The target was a zinc-finger domain-containing protein of the IS204/IS1001/IS1096/IS1165 transposase group from Ferrimicrobium acidiphilum, possibly a single domain of it, with this sequence: MRATSLVKQMLGLRSVTVIEVLVRPHELLIKLRLTRSRLVCPKCSYATRACYDTRTLDSRWRHLDIGTHQTWLSCQLRRLRCPTHGVITEAVPFARPVGESRFTRDFEHLVAWGCAKMTVPNDSDHA

The starting design was a minibinder of 63 residues: SRAARLKEAQTSKQVADTIYDHHFRNFMRAAKSMTAYRRMNLRKMRIYSNYSKEFQREIDALQ

The two are predicted to dock like this:
């Protein structure tokens, strides 16, 4: 089982393919691709196969740590023309709309959980 | 190429070892009363240790 498969399995992220993994002394850099062909508006349920364009630079998010490594996700996203919201970057399943947060939903949940002082015993990679 | 296969195997071993270490730390930090959680982490450690050994054999074969 290759590095991309191990990481995919460990992260438990849905609707993504792991393209590349780079291991650094304190960082794990993971390049992703969304597996779905439809672009989804992050502000509503509108979806289309019509791509307006592809953003040049990857979007990046801090994800849950793996051991002593900080985990960063990167993904090249596309834009769609939403009838209601105009030209907008597609939604991702693991994070809030681009520009709203540099953190995955799992990371944000971990921070909220730490404030509540409660541990989640069943390990779905809350690290 | 052979160099590309070697690099991929080395990265795969590093990932397996990183995930092993993650579960090891979870096991060491968990309260002893969390028996199911501790046992799950031990099971994961075994799985990723085995992957690391398989990748090491591949690295050895490509060098």
């Amino acid at each position: 089982m290759r590095a991309t498969s191990l990481v995919k399995q460990m992260l438990g992220l849905r609707s993504v393919t792991v393209i590349e993994v780079l291991v650094r002394p304190h960082e794990l850099l993971i390049k992703l691709r969304l597996t779905r062909s439809r672009l989804v508006c992050p502000k509503c349920s509108y979806a289309t196969r019509a791509c307006y364009d592809t953003r040049t630079l990857d979007s990046r998010w801090r994800h849950l740590d793996i051991g002593t490594h900080q985990t960063w996700l990167s993904c090249q996203l596309r834009r769609l023309r939403c009838p209601t919201h105009g030209v907008i970057t597609e939604a991702v399943p693991f994070a809030r709309p681009v520009g709203e947060s540099r953190f995955t939903r799992d990371f944000e949940h971990l921070v909220a959980w730490g404030c509540a002082k409660m541990t989640v015993p069943n390990d779905s990679d809350h690290a | 190429s052979r160099a590309a296969r070697l690099k991929e195997a080395q990265t795969s071993k590093q990932v397996a070892d990183t995930i092993y270490d993650h579960h090891f730390r979870n096991f060491m930090r968990a309260a002893k009363s969390m028996t199911a959680y501790r046992r799950m982490n031990l099971r994961k450690m075994r799985i990723y240790s085995n992957y690391s050994k398989e990748f090491q054999r591949e690295i050895d074969a490509l060098q």

The site on the target combined a helix (Ala3, Leu6, Val7, Met10), strands (Val21, Val23, Leu28), the start of the chain (Met1, Arg2) and a loop from Asp65 to His69. The binder initially laid its first helix across this surface, while its second helix lay mainly against target Met1, Arg2 and Leu6. All structures and binding outcomes described here were computed, and none was measured in the lab.

The first round made the change H22I in the binder's first helix. His22 had rested against target Met10, Ile66 and Gly67 and formed a hydrogen bond to the Gly67 backbone. With this change, predicted binding fell sharply, and the starting design was kept. The variant could not be placed reliably on the target. Isoleucine has no polar side-chain atoms, so it may have removed a bond that located the helix against the target's loop.

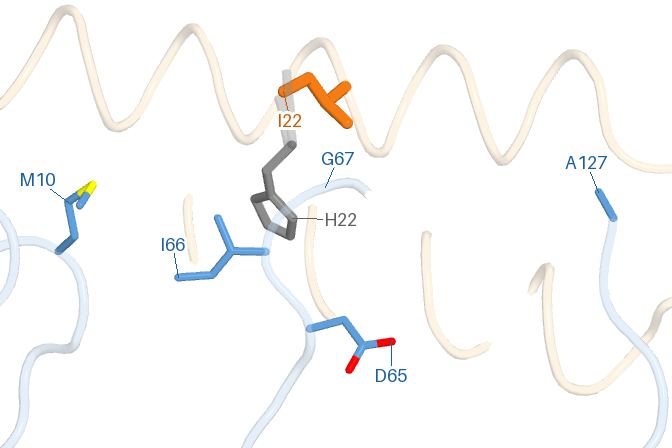
H22I near target Met10, Ile66 and Gly67, with the old side chain gray, the new one orange and target residues blue. Each close-up shows one of several predicted models, with close polar atoms joined by dashes; some don't hold up in repeat predictions, and the text doesn't count them.

Next came I19F, one turn back along that helix, where Ile19 had touched target Leu6 and Met10. The modelled interaction was favoured, and this became the best design so far. Phe19 kept those contacts and also reached target Val7 and Ile66, while binder Tyr48 switched from target Leu6 to Met10. The larger ring probably filled the hydrophobic space between the target's helix and loop more completely.

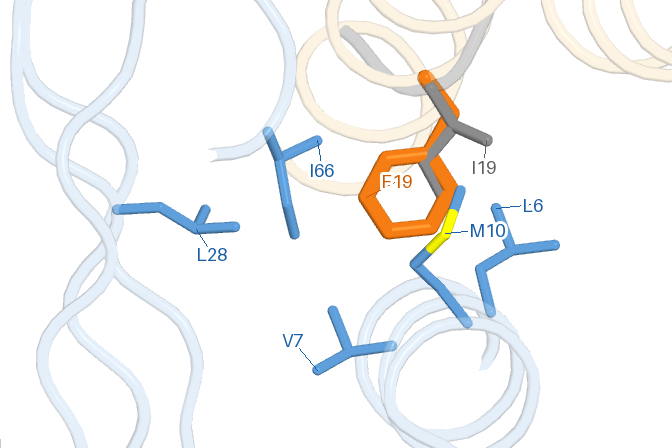
I19F among target Leu6, Val7, Met10 and Ile66.

The third round combined R29H and F55D. Binder Arg29 had no lasting target contact, whereas Phe55, in the second helix, leaned on target Arg2 and Leu6. The pair was predicted to be very detrimental and was dropped. His29 stayed clear of the target, and Asp55 only grazed target Met1. Binder Glu58 lost its salt bridge to target Arg2, and binder Ser12 moved its hydrogen bond from the backbone of target Ala3 to that of Met1. Losing the aromatic cover over Leu6 was a plausible cause, although the changes were not tested separately.

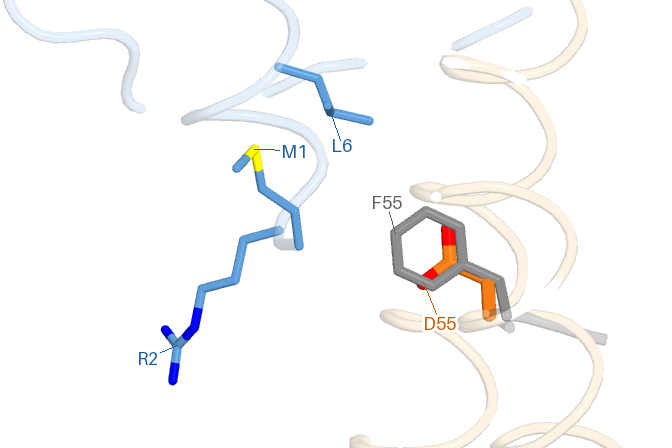
F55D beside target Met1, Arg2 and Leu6.

F19M then replaced the ring that touched target Leu6, Val7, Met10 and Ile66. Predicted binding went down, so Phe19 stayed. Methionine held on to the target's helix but no longer reached Ile66, suggesting that a slim, flexible chain spanned the space less well than a ring.

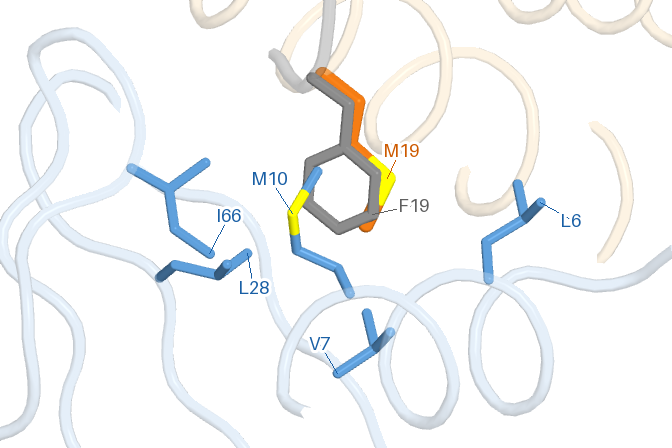
F19M among target Leu6, Val7, Met10 and Ile66.

The next change, F19E, put a carboxylate where Phe19 had met those same hydrophobic residues. The computed interaction was strongly disfavoured, and the variant was discarded. No dependable arrangement of the complex emerged. Burying a charge among nonpolar side chains means stripping away its water with little in return, which probably contributed.

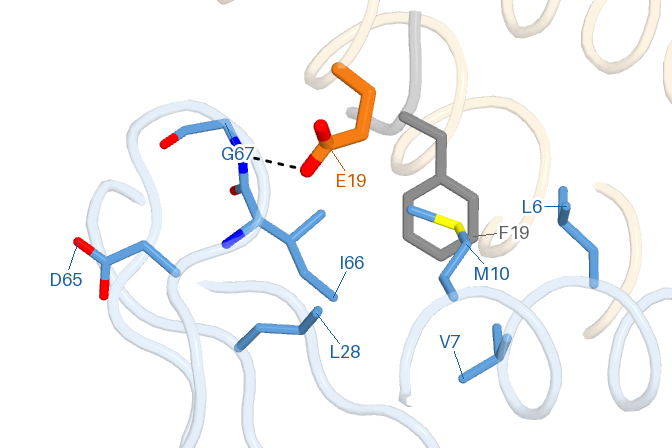
F19E with target Leu6, Val7, Met10, Ile66 and their neighbours.

F19N exchanged the same ring, set between the target's helix and Ile66, for a small neutral amide. The predicted effect was severely detrimental, and Phe19 was again retained. The binder's position was once more uncertain. Charge was therefore unlikely to be the whole problem, since asparagine is uncharged but still polar and much smaller than phenylalanine.

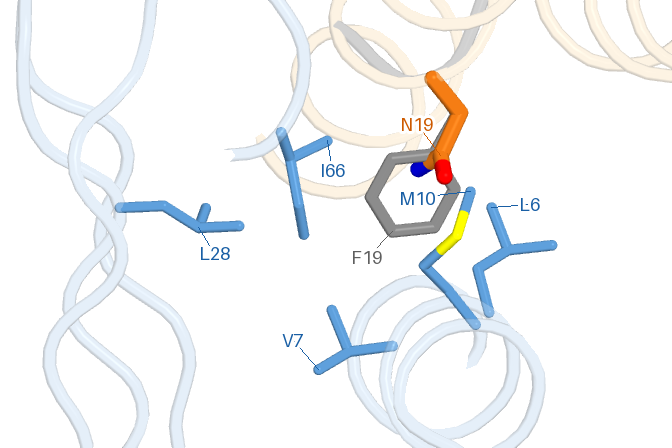
F19N laid onto the earlier design's pose, near target Leu6, Val7, Met10 and Ile66.

The seventh round tried T18H next door, where binder Thr18 had rested on target His69. Binding was predicted to drop steeply, and the change was not kept. With no trustworthy model of the complex, the contacts offered no explanation, though a rigid, polar ring may have fitted poorly there.

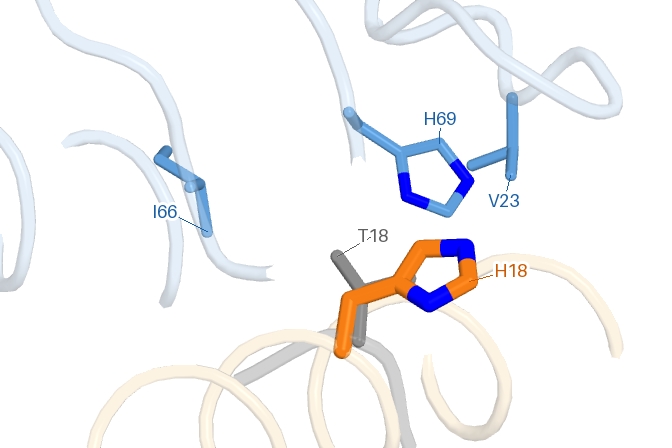
T18H near target Val23, Ile66 and His69.

V15I and R29W were then introduced together in the first helix. Val15 had sat against target Leu6 and Val7, and Arg29 had no regular partner on the target. Under this variant the modelled interaction was heavily disfavoured, so both were left behind. It found no convincing placement. An extra carbon at the already packed position 15 might have caused crowding, but the tryptophan could not be ruled out.

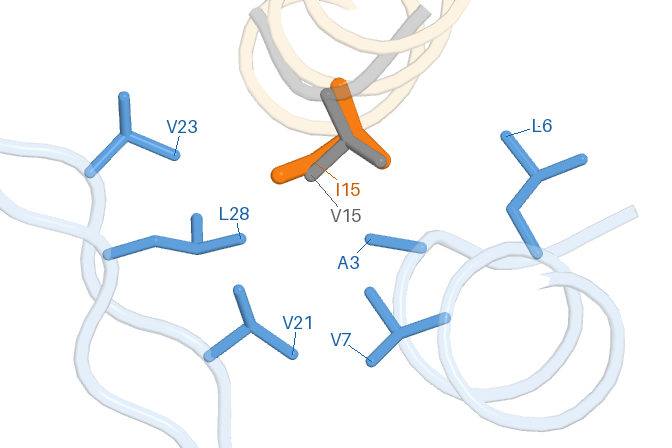
V15I surrounded by target Ala3, Leu6, Val7, Val21, Val23 and Leu28.

M34S altered the loop between the binder's helices, where Met34 had made no sustained contact with the target. The predicted effect was inconsequential, and the best design so far stood. Ser34 made no such contact either, consistent with a position that contributed little to the interface.

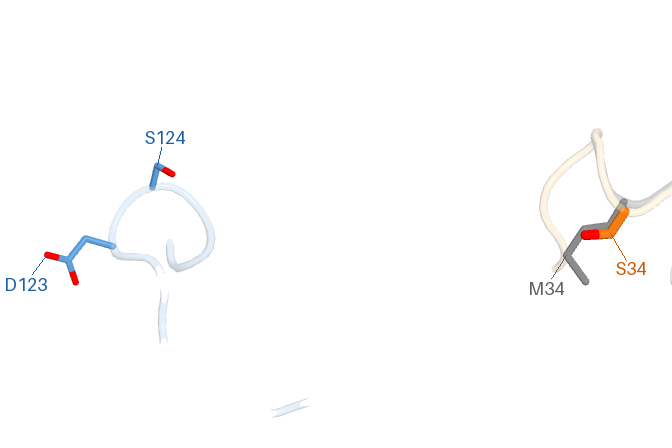
M34S with target Asp123 and Ser124.

The tenth round paired Y51D with D60R in the second helix. Tyr51 had packed against target Leu6, while Asp60 had not engaged the target. Predicted binding went up, and both changes were carried forward alongside Phe19. Asp51 only brushed Leu6 and Arg60 found no target partner, but binder Tyr48 regained its contact with Leu6. Removing one tyrosine may have made room for the other, or the new charges may have suited the helix. Neither change could be credited alone.

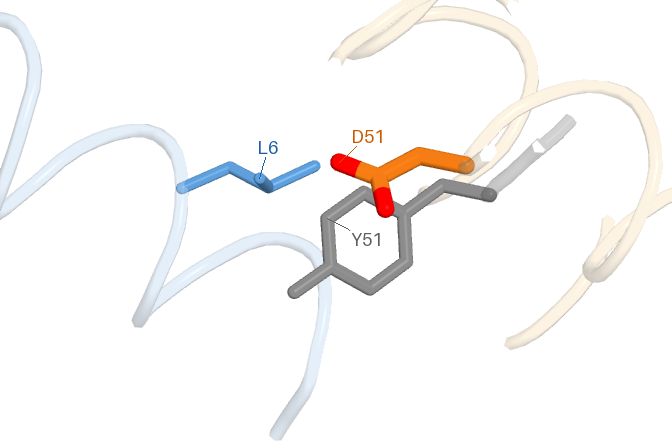
Y51D beside target Leu6.

T11S then removed a methyl group from binder Thr11, which had only lightly touched target Ala3 and Val21. The computed interaction was strongly disfavoured, and threonine was kept. The complex could no longer be modelled with confidence. Such faint contacts did not readily explain so large an effect, although the methyl may have helped close the edge of the hydrophobic patch.

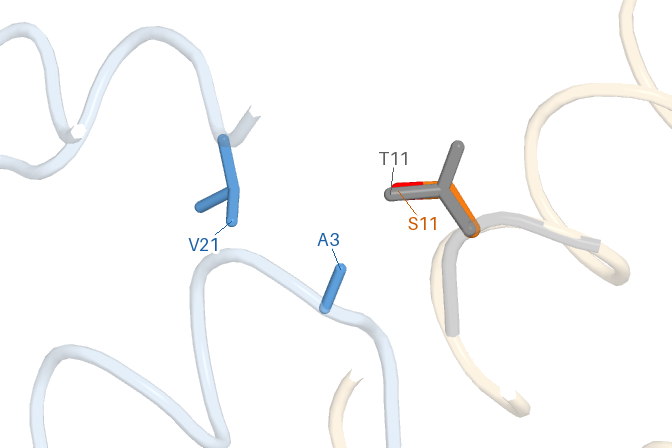
T11S near target Ala3 and Val21.

A36P and F55H followed as a pair in the second helix. Ala36 had no persistent target contact, and Phe55 lay against target Arg2 and Leu6. The predicted result was highly detrimental, and neither was adopted. Pro36 remained off the target, while His55 gave up the old packing and hydrogen-bonded to the backbone of target Met1. A polar bond may have been a poor trade for hydrophobic contact, but proline could also have disturbed the helix.

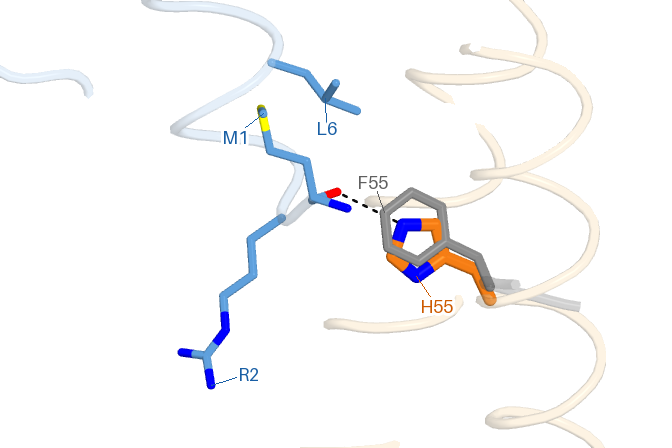
F55H beside target Met1, Arg2 and Leu6.

F19M was tried again, now in the design carrying Asp51 and Arg60, where Phe19 still touched target Leu6, Val7, Met10 and Ile66. Predicted binding fell sharply, and the ring stayed. This time methionine reached only Val7 and Met10. Missing Leu6 as well as Ile66 might explain the heavier penalty, a reminder that the cost of a change can depend on the rest of the binder.

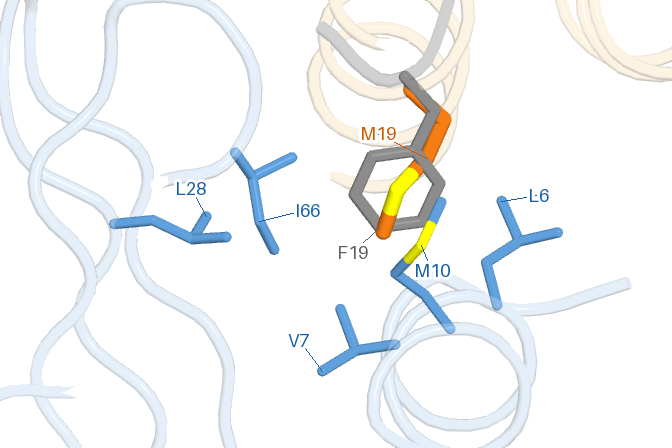
F19M in the newer design, among target Leu6, Val7, Met10 and Ile66.

The fourteenth round made E8M in the first helix. Glu8, which began in a salt bridge with target Arg2, was at this stage hydrogen-bonded to the backbone of target Met1. The modelled interaction was greatly disfavoured, and the change was set aside. No reliable pose was obtained. Methionine could reproduce neither polar contact, so the binder may have lost a tether to the start of the target chain.

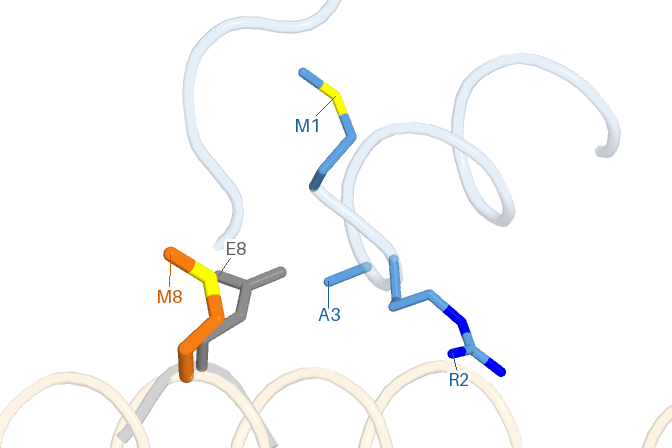
E8M laid onto the earlier design's pose, near target Met1, Arg2 and Ala3.

A36N was then tested alone, at a position where alanine had not consistently touched the target. It was predicted to make little difference and was not carried forward. Asn36 also stayed out of the interface. This suggested some tolerance there, but did not clear the earlier proline, which constrains the backbone as asparagine does not.

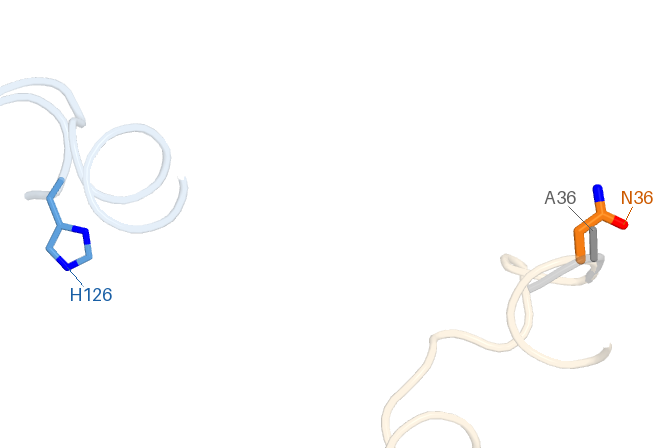
A36N with target His126.

F19L offered a branched aliphatic side chain in place of the ring contacting target Leu6, Val7, Met10 and Ile66. Computed binding dropped a long way, and Phe19 remained. Leucine touched only Met10, and binder His22 lost its own contact with that target residue. Hydrophobicity alone seemed insufficient, with the ring's reach and shape probably mattering too.

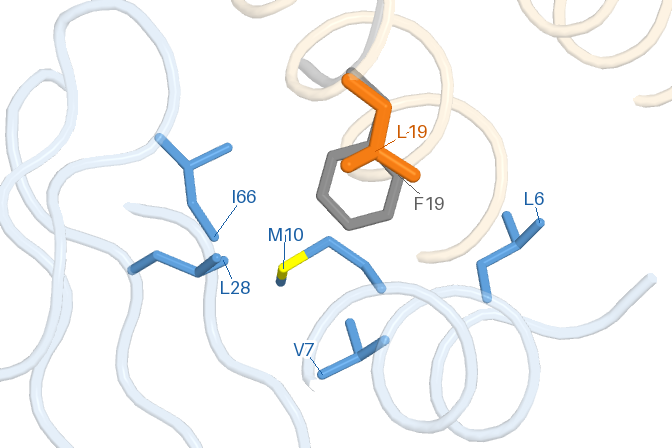
F19L among target Leu6, Val7, Met10 and Ile66.

T18I returned to the binder threonine that rested on target His69. The predicted interaction was favoured, and the variant became the best design so far. Ile18 kept His69 and added target Leu28, although binder Val15 lost touch with target Val7. Isoleucine branches like threonine but is longer and wholly nonpolar, so it probably extended the hydrophobic contact to the target's strand in a way that histidine's polar ring could not.

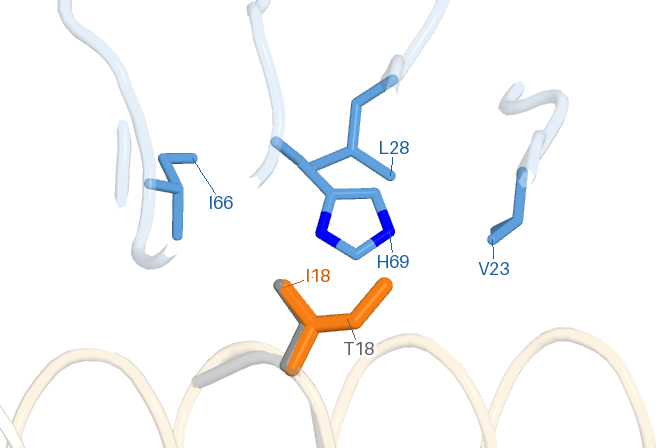
T18I near target Val23, Leu28, Ile66 and His69.

S12I placed the same side chain earlier in the helix, where Ser12 had nestled against target Arg2 and Ala3 and hydrogen-bonded to the Ala3 backbone. The predicted effect was very detrimental, and serine was retained. The variant had no well-defined position on the target. Isoleucine lacks the hydroxyl and probably brought too much bulk close to the target's backbone.

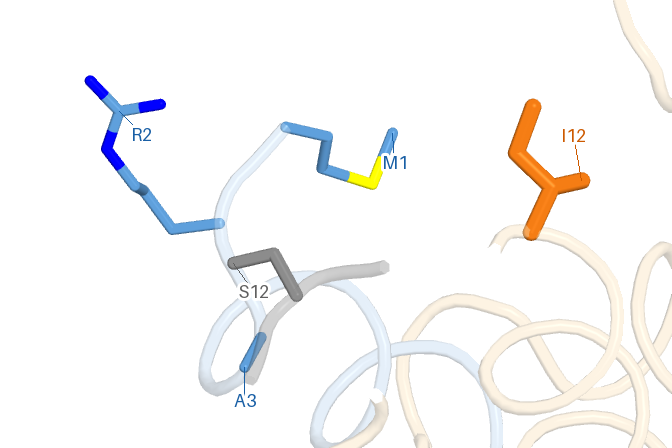
S12I laid onto the earlier design's pose, near target Met1, Arg2 and Ala3.

Q10E added a negative charge at binder Gln10, which had no stable target contact. Predicted binding went down sharply, and the change was not kept. Glu10 did not touch the target either, yet binder Arg25 lost target Gly67 and binder Tyr48 lost target Met10, while binder Val15 gained target Ala3. These shifts hinted at an indirect effect, but did not reveal its cause.

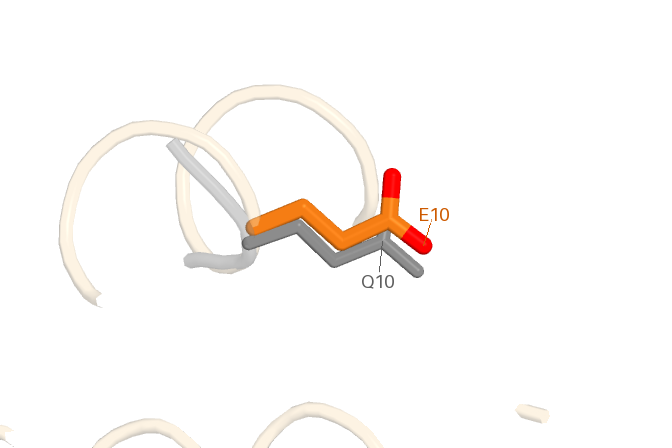
Q10E, with no target residue close enough to be drawn.

The best design overall carried T18I, I19F, Y51D and D60R. It had a confidently modelled interface and was predicted to bind far better than the start. Its sequence was: SRAARLKEAQTSKQVADIFYDHHFRNFMRAAKSMTAYRRMNLRKMRIYSNDSKEFQREIRALQ

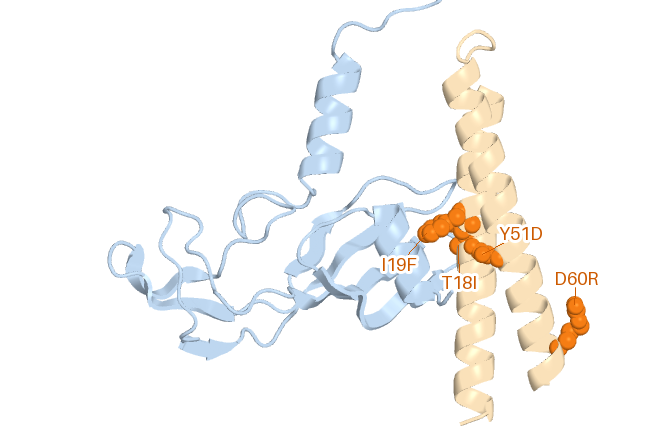
The whole final complex, with the target pale blue, the binder pale orange and side chains that differ from the start shown as orange spheres.

For this target, the predictions favoured a closely fitted hydrophobic centre. Binder position 19 did best with phenylalanine spanning target Leu6, Val7, Met10 and Ile66, and position 18 with isoleucine reaching target Leu28 and His69. Binder Val15, Tyr48 and Phe55 completed the cover over target Leu6, though the evidence for keeping Val15 and Phe55 came only from paired changes. Tyr51 could be given up, at least when Asp51 arrived with Arg60.

Around that centre, the predictions favoured polar anchors: binder His22 bonded to the backbone of target Gly67, a small Ser12 bonded to the backbone of target Ala3, and an acidic Glu8, which ended up sharing target Arg2 with binder Glu58. They argued against making positions 8, 12 or 22 hydrophobic, putting aliphatic or polar side chains at 19, or placing histidine at 18. They also favoured keeping binder Thr11 and Gln10, where even small changes were computed to be costly despite little or no direct contact with the target.